The target is an SRPBCC family protein from Nitrosomonas sp.; the sequence shown may be one domain of it. Proteins of this family share a fold that often encloses a greasy cavity. Both the structures and the binding outcomes described here were computed, the outcomes from interface scores on predicted structures, and nothing was measured.

Target sequence: MAAFTFTTEWQFDSPLELVCDAIIQCQSWPQWWPGAERVEKLVAGDADGIGSVHHFTWKGKIPYRFSFTLRVTRYIPGIMLEGVAEGDVTGTGRWNFMRANNITIVHYTWTVSTNRLWMNLLALIAKPIFKWNHDQVMRQGEQGLTHWLRIQYR

Starting design, a 94-residue minibinder: KKKKKLHTITLRLKNNTITIKIVVDEDDEEAIELVKRMKEVAKMFEKADENGDVDEEDLLPFLYILGAVAIDNGLFELAKEIFDVIEKIEKANQ

This is the structural model for those sequences.
Amino acid sequence: MAAFTFTTEWQFDSPLELVCDAIIQCQSWPQWWPGAERVEKLVAGDADGIGSVHHFTWKGKIPYRFSFTLRVTRYIPGIMLEGVAEGDVTGTGRWNFMRANNITIVHYTWTVSTNRLWMNLLALIAKPIFKWNHDQVMRQGEQGLTHWLRIQYR
Amino acid sequence: KKKKKLHTITLRLKNNTITIKIVVDEDDEEAIELVKRMKEVAKMFEKADENGDVDEEDLLPFLYILGAVAIDNGLFELAKEIFDVIEKIEKANQ
Repeated sequence: MAAFTFTTEWQFDSPLELVCDAIIQCQSWPQWWPGAERVEKLVAGDADGIGSVHHFTWKGKIPYRFSFTLRVTRYIPGIMLEGVAEGDVTGTGRWNFMRANNITIVHYTWTVSTNRLWMNLLALIAKPIFKWNHDQVMRQGEQGLTHWLRIQYR
Repeated sequence: KKKKKLHTITLRLKNNTITIKIVVDEDDEEAIELVKRMKEVAKMFEKADENGDVDEEDLLPFLYILGAVAIDNGLFELAKEIFDVIEKIEKANQ
């Protein structure tokens, strides 16, 4: 089974709290994140949202939709959000947030293995392409969130 | 004396046979190795199709990724052949 680790850094002029709130409110991602086609809540978590489960449908630059559920396993307000994924992929996603020099910095780490056989067949020759696709989706997210926050908080 | 060799990558599926032909210089070891690996992956996809382990909707993404791998490795003629095949499949499905 092929395994991939992707890291991304986003930077925003917007305050940390606004950026964190936008990322935590994942049901709204389709409104600003082109690759996030659909997000559905399946299970409500505890008062802090831990244990919540959402189903995500994604489309990147590669013309293929993939989907997975993500269960929130850790949440420290303003610092980090982490979850485990199951579906077309298995793995973990972790957001880290910080504020420095009037810039909100977001680090995202996505560590996954694909459960799709044809992707596993291609893994030995196609890892750079999967990285490229992931990086495009994440770049679209940074641009989309930048624009969305400007519209919401002019 | 630079000789060229024709390579054929074939996907014999339940409902379709897809053929990608590419001419490669015989001394281009990297291109030959990539084509060889693509042939191996194509055979594995054929087997998965025979066993019902891939769906009809997996074919186009599989081919797009092969084309992208060809581009990433500088094999632009191979990429063109793959994307020409993709275009034919997309038009046939309209």

The binder sat on the target with two helices. In its helix 1, Arg37, Val41, Met44 and Phe45 lay against target Ile125, Leu121, Leu122 and Trp118. In its helix 2, Pro61, Phe62, Ile65 and Leu66 covered a largely hydrophobic patch that included target Trp118, Leu122 and Phe130, while Tyr64 met target Pro63. Further along, Ala68, Val69 and Asp72 reached target Ile125, Ala126 and Ile129. The main polar anchor was binder Asp58, which formed a salt bridge with target Arg116 and a hydrogen bond to target Trp118. Asp53, in the loop between the helices, touched target Leu117.

Each mutant below was compared with the running best, which at first was this starting design.

## Mutant 1: position 44

The edit was methionine 44 to phenylalanine, in helix 1. The mutant ranked lower than the starting design, which remained the running best. Met44 had rested on target Leu121. The model gave no reliable placement for Phe44, so its new contacts cannot be described. Perhaps the rigid aromatic ring was harder to fit beside Leu121 than the flexible methionine.

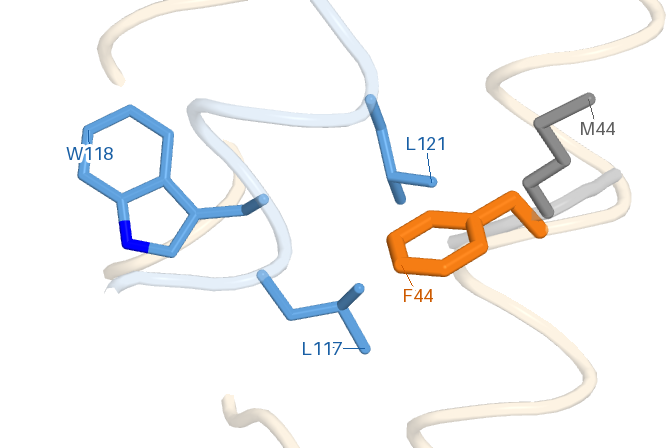
Close-up of methionine 44 to phenylalanine near target Leu117, Trp118 and Leu121, with the old side chain in gray, the new one in orange and the target's residues in blue. These views use one predicted model apiece and draw its polar contacts as dashes; the text follows the consensus of the predictions, so the two can differ.

## Mutant 2: position 65

The edit was isoleucine 65 to threonine, in the middle of helix 2. The mutant ranked far higher and became the running best. Ile65 had touched target Ile62, Trp118, Leu122 and Phe130; Thr65 kept only Leu122 and Phe130. Binder Asp58 also lost its hydrogen bond to target Trp118. Fewer contacts do not explain a large predicted gain. One possible reason is that the smaller threonine relieved crowding.

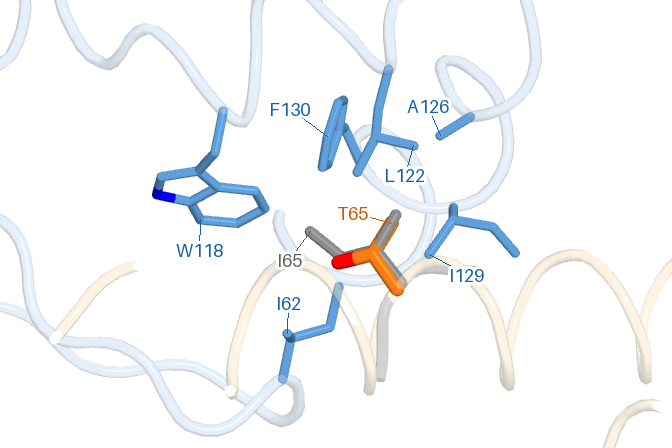
Close-up of isoleucine 65 to threonine, with target Ile62, Trp118, Leu122, Ala126, Ile129 and Phe130.

## Mutant 3: positions 66, 68 and 72

Three edits came together in helix 2: leucine 66 to methionine, alanine 68 to glycine and aspartate 72 to arginine. The mutant was far inferior by the score, and the running best was unchanged. Before, Leu66 had lain on target Leu122, while Ala68 and Asp72 had both met target Ile129. None of the new side chains was placed with confidence. Glycine tends to loosen helices, which may have contributed, but the blame cannot be divided among the three edits.

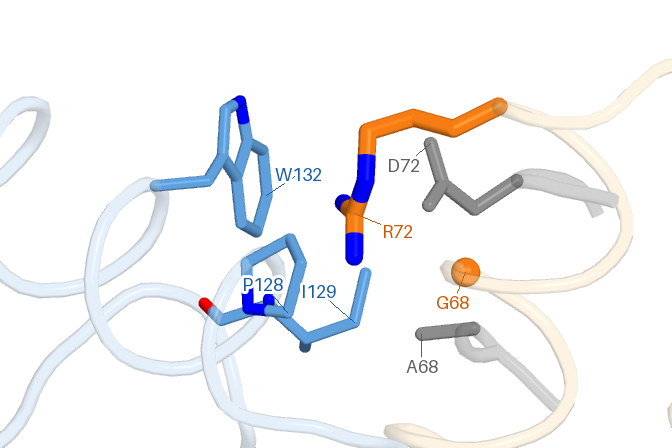
Close-up of aspartate 72 to arginine and alanine 68 to glycine, modelled on the earlier pose, with target Pro128, Ile129 and Trp132.

## Mutant 4: position 65

The edit was threonine 65 to glutamine. In silico, the mutant underperformed the running best by a wide margin, so Thr65 stayed. Thr65 had touched target Leu122 and Phe130, and no dependable position emerged for Gln65. As a single edit, this result does belong to position 65. Glutamine is longer than threonine and ends in a polar amide, a likely poor match for such hydrophobic neighbors.

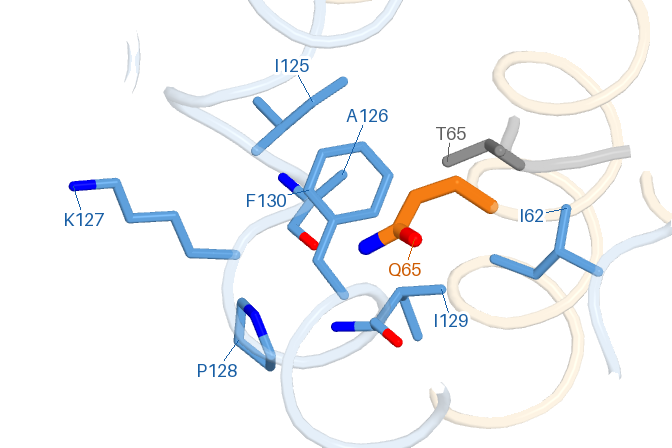
Close-up of threonine 65 to glutamine, modelled on the earlier pose, with target Ile62, Ile125, Ala126, Lys127, Pro128, Ile129 and Phe130.

## Mutant 5: positions 44, 58 and 68

The edits were methionine 44 to leucine in helix 1, and aspartate 58 to phenylalanine and alanine 68 to isoleucine in helix 2. The modelled interface deteriorated badly, and none of the three was kept. Met44 had met target Leu121, and Ala68 had met target Ile129. Asp58 had paired with target Arg116 while also resting on Trp118. Uncharged phenylalanine cannot form that salt bridge, which may be part of the loss, though the edits were not separated and the new contacts are unclear.

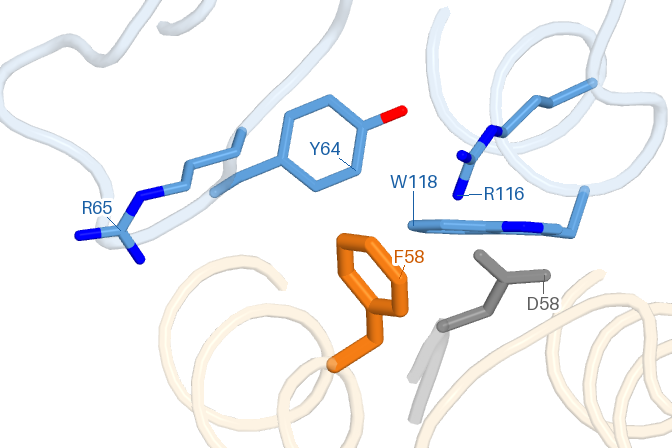
Close-up of aspartate 58 to phenylalanine, with target Tyr64, Arg65, Arg116 and Trp118.

## Mutant 6: position 61

The edit was proline 61 to alanine, near the start of helix 2. The mutant was predicted to bind better and became the running best. Ala61 kept both of proline's contacts, target Tyr64 and Trp118. The differences lay around it: binder Ala48 now met target Leu117, Glu57 met target Tyr64, and Asp58 formed a hydrogen bond to Tyr64, while Val41 lost target Leu121. Replacing the rigid proline ring with small alanine may have let the neighbors settle closer.

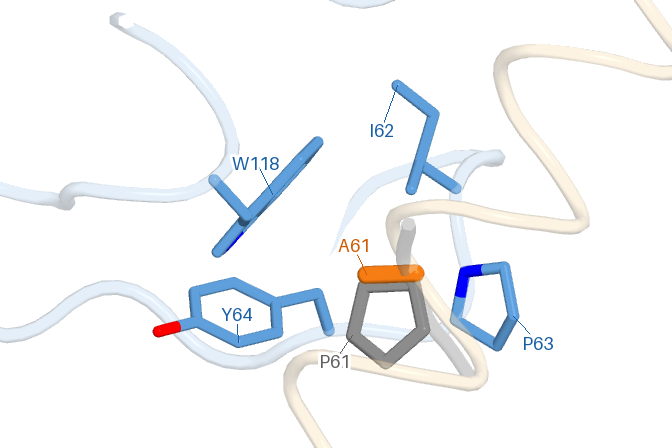
Close-up of proline 61 to alanine, with target Ile62, Pro63, Tyr64 and Trp118.

## Mutant 7: position 64

The edit was tyrosine 64 to leucine, in helix 2. This mutant ranked far lower, and the binder's Tyr64 was retained. That tyrosine had lain against target Ile62 and Pro63. Leu64 had no trustworthy placement. Leucine is hydrophobic too, so greasiness alone was apparently not enough; the broad aromatic ring probably suited this loop better.

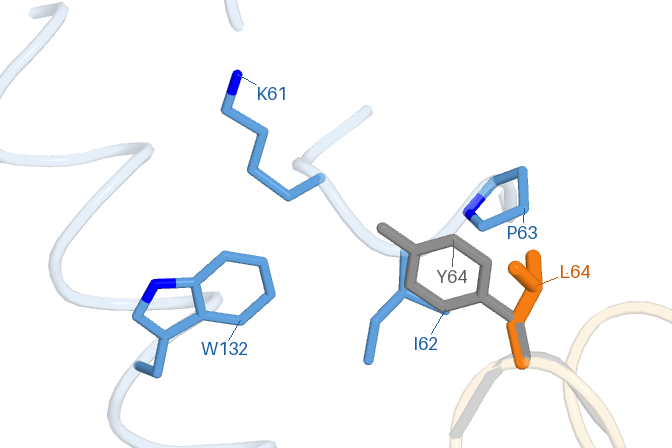
Close-up of tyrosine 64 to leucine, modelled on the earlier pose, with target Lys61, Ile62, Pro63 and Trp132.

## Mutant 8: positions 45, 62 and 66

The edits were phenylalanine 45 to glutamine in helix 1, and phenylalanine 62 to arginine and leucine 66 to methionine in helix 2. Together they were predicted to bind far worse, and the running best stood. Phe45 had covered target Leu121, while Phe62 and Leu66 had both covered target Leu122. The new side chains could not be located reliably. Two aromatic rings had given way to polar or charged groups beside leucines, a plausible cause that the combined edits cannot prove.

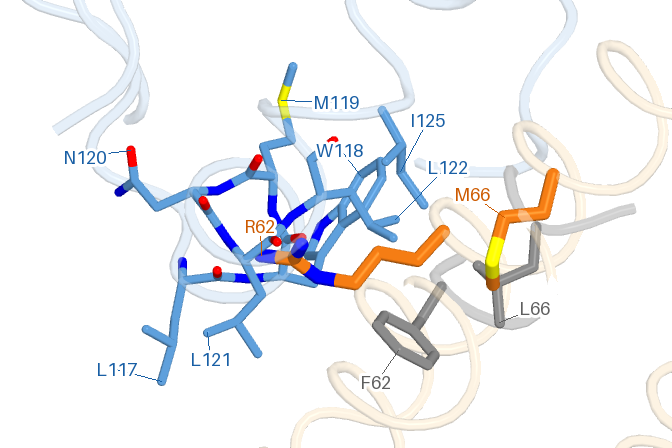
Close-up of phenylalanine 62 to arginine and leucine 66 to methionine, modelled on the earlier pose, with target Leu117, Trp118, Met119, Asn120, Leu121, Leu122 and Ile125.

## Mutant 9: positions 34, 45 and 68

The edits were leucine 34 to alanine and phenylalanine 45 to arginine in helix 1, and alanine 68 to valine in helix 2. By the score, this combination was far inferior to the running best and was dropped. Leu34 had made no steady contact with the target, whereas Phe45 had met target Leu121 and Ala68 had met target Ile129. The mutant's own contacts are uncertain. Putting a charge in place of Phe45 beside a leucine was probably unfavorable, but the share of each edit is unknown.

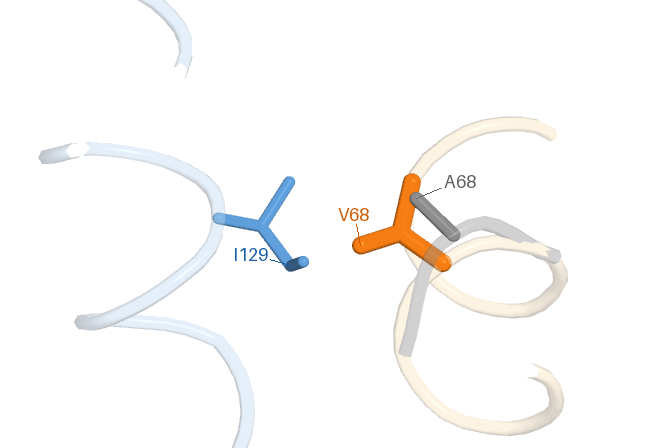
Close-up of alanine 68 to valine, modelled on the earlier pose, with target Ile129.

## Mutant 10: positions 41, 44 and 72

The edits were valine 41 to proline and methionine 44 to glutamate in helix 1, and aspartate 72 to tyrosine in helix 2. The mutant outperformed the running best in silico and replaced it, carrying all three edits forward. Pro41 met target Leu121 as well as Leu122, where Val41 had met only Leu122. Glu44 kept methionine's contact with Leu121. Tyr72 reached target Pro128 in addition to Ile129, and binder Arg37 gained a hydrogen bond to the backbone of target Leu124. Tyrosine's larger aromatic surface may have helped, but no single edit can take the credit.

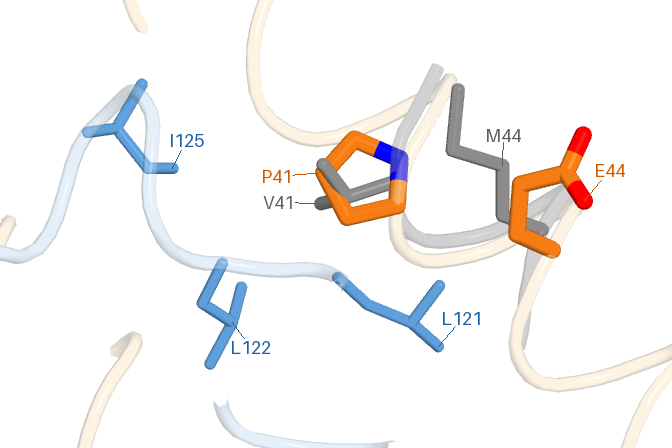
Close-up of valine 41 to proline and methionine 44 to glutamate, with target Leu121, Leu122 and Ile125.

## Mutant 11: position 65

The edit was threonine 65 to glutamate. The mutant ranked far lower, and Thr65 stayed again. By now Thr65 touched target Trp118, Leu122, Ile129 and Phe130. Glu65 kept Leu122 and Phe130 and gained both packing and a hydrogen bond with target Tyr64, but lost Trp118 and Ile129. Elsewhere, binder Glu57 lost its contact with Tyr64 and its hydrogen bond to the backbone of target Arg65. Glu44 and Phe45 shifted onto target Trp118, with Phe45 leaving Leu121. A longer, charged side chain was likely costly among mostly hydrophobic residues.

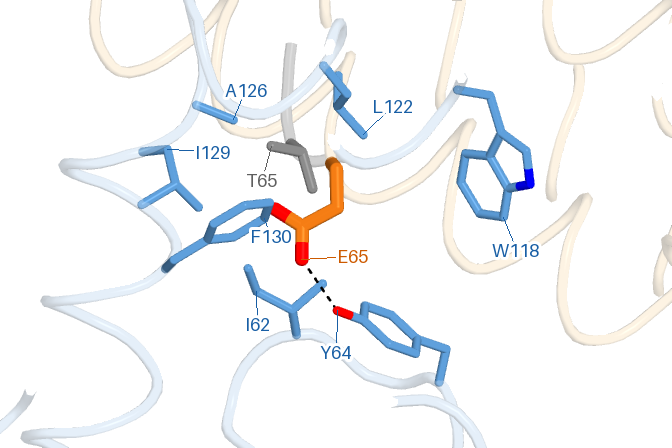
Close-up of threonine 65 to glutamate, with target Ile62, Tyr64, Trp118, Leu122, Ala126, Ile129 and Phe130.

## Mutant 12: positions 57, 61 and 62

Three edits fell in helix 2: glutamate 57 to leucine, alanine 61 to arginine and phenylalanine 62 to tryptophan. The modelled interface deteriorated sharply, so none was carried forward. Glu57 had touched target Tyr64 and formed a hydrogen bond to the backbone of Arg65. Ala61 had met target Tyr64 and Trp118, and Phe62 had met Trp118 and Leu122. The replacements had no settled positions. Bulkier side chains at 61 and 62 may have crowded the surface, though leucine 57 could equally be involved.

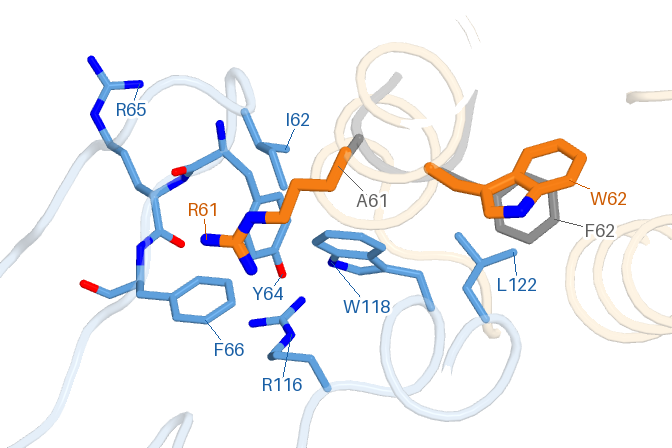
Close-up of alanine 61 to arginine and phenylalanine 62 to tryptophan, modelled on the earlier pose, with target Ile62, Tyr64, Arg65, Phe66, Arg116, Trp118 and Leu122.

## Mutant 13: positions 53, 57 and 58

The edits were aspartate 53 to glutamate in the loop, and glutamate 57 to tryptophan and aspartate 58 to methionine in helix 2. The mutant was predicted to bind worse than the running best, which was kept. Position 53 had only a marginal contact either way, first with target Leu117, then with Arg116. Trp57 touched target Tyr64 and Arg65 but lost glutamate's hydrogen bond to the Arg65 backbone. Met58 kept Trp118 but lost the hydrogen bond to Tyr64 and the salt bridge with Arg116. Binder Ala61 and Thr65 also lost their contacts with Trp118 and Ile129, respectively. Removing two negative charges near target arginines probably hurt, although the edits were not tested apart.

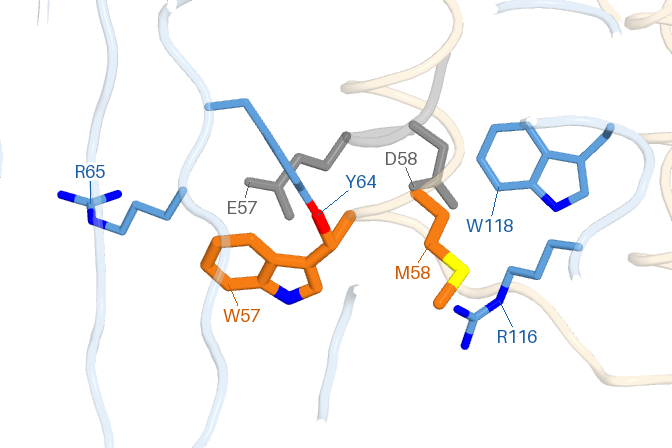
Close-up of aspartate 58 to methionine and glutamate 57 to tryptophan, with target Tyr64, Arg65, Arg116 and Trp118.

## Mutant 14: positions 44, 45 and 72

The edits were glutamate 44 to arginine and phenylalanine 45 to glutamate in helix 1, and tyrosine 72 to arginine in helix 2. This mutant was inferior by a large margin, leaving the running best in place. Glu44 and Phe45 had both met target Leu121, and Tyr72 had met target Pro128 and Ile129. No new contact could be assigned with confidence. Two aromatic side chains facing hydrophobic residues had become charged, a likely but unseparated cause.

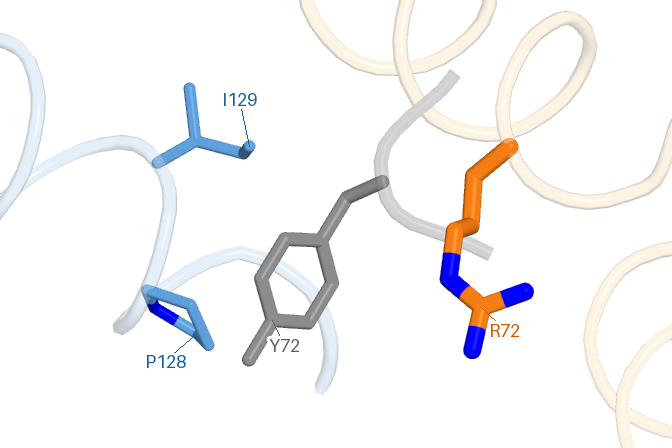
Close-up of tyrosine 72 to arginine, modelled on the earlier pose, with target Pro128 and Ile129.

## Mutant 15: positions 37, 54 and 69

The edits were arginine 37 to lysine in helix 1, valine 54 to methionine in the loop and valine 69 to threonine in helix 2. The mutant ranked higher and became the running best with all three edits. Lys37 kept target Ile125 but lost arginine's hydrogen bond to the Leu124 backbone. Thr69 made only marginal contact with target Ile125, Ala126 and Ile129, less than Val69 had made with the first two. Met54, however, lay firmly on target Leu117 and Trp118, where Val54 had only grazed Leu117, and binder Phe62 gained Leu121. Methionine's longer hydrophobic chain may account for part of the gain, but the edits were not isolated.

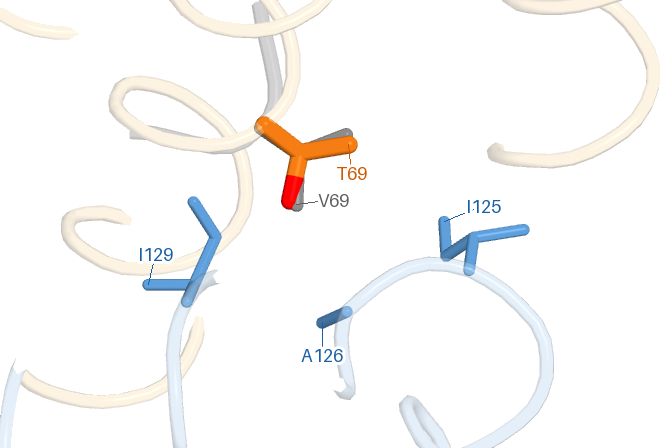
Close-up of valine 69 to threonine, with target Ile125, Ala126 and Ile129.

## The overall best

The last mutant was the overall best, ranking far higher than the starting design with a confidently predicted interface. It carried Lys37, Pro41, Glu44, Met54, Ala61, Thr65, Thr69 and Tyr72.

Final design: KKKKKLHTITLRLKNNTITIKIVVDEDDEEAIELVKKMKEPAKEFEKADENGDMDEEDLLAFLYTLGATAIYNGLFELAKEIFDVIEKIEKANQ

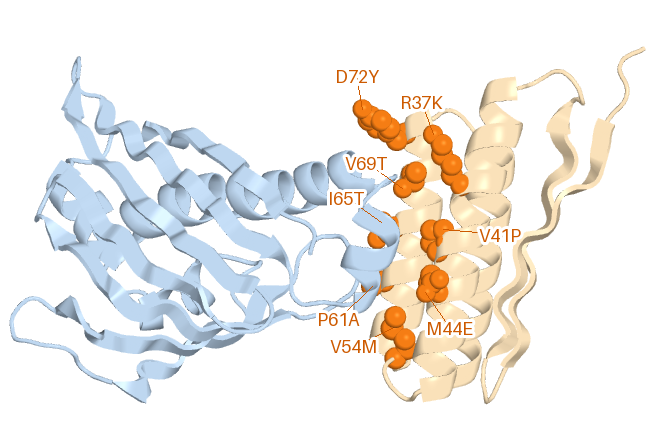
The whole final complex, with the target in pale blue, the binder in pale orange and the side chains that differ from the start as orange spheres.

## What this target wants from a binder

The predictions favor a mostly hydrophobic helix 2 against target Trp118, Leu122, Ile129 and Phe130, with a compact side chain at its center. The clearest lesson is position 65: threonine ranked far above isoleucine, glutamine and glutamate, each compared as a single edit. Alanine was favored over proline at 61, and tyrosine strongly over leucine at 64, where it lies on target Ile62 and Pro63.

Other lessons are less certain because edits came together. Phe45, Phe62, Leu66 and Ala68 are best kept, since every mutant that replaced one of them ranked far lower, always alongside other edits. Tyrosine at 72 appeared in a better mutant, and both mutants with arginine there fell far behind. At 44, phenylalanine alone was worse, while glutamate was accepted in a favorable combination. Proline 41, lysine 37, methionine 54 and threonine 69 also came in with favorable groups, so their separate worth is unknown.

At the edge of the patch, the predictions favor acidic side chains at 57 and 58. In the final model, both form salt bridges with target Arg116, and Glu57 also has a hydrogen bond to the Arg65 backbone. Mutants that replaced either residue with a hydrophobic one ranked lower, though never as single edits. What to avoid, then, is long polar or charged side chains at 65, and probably also charge at 45, 62 and 72 or the loss of the acidic pair.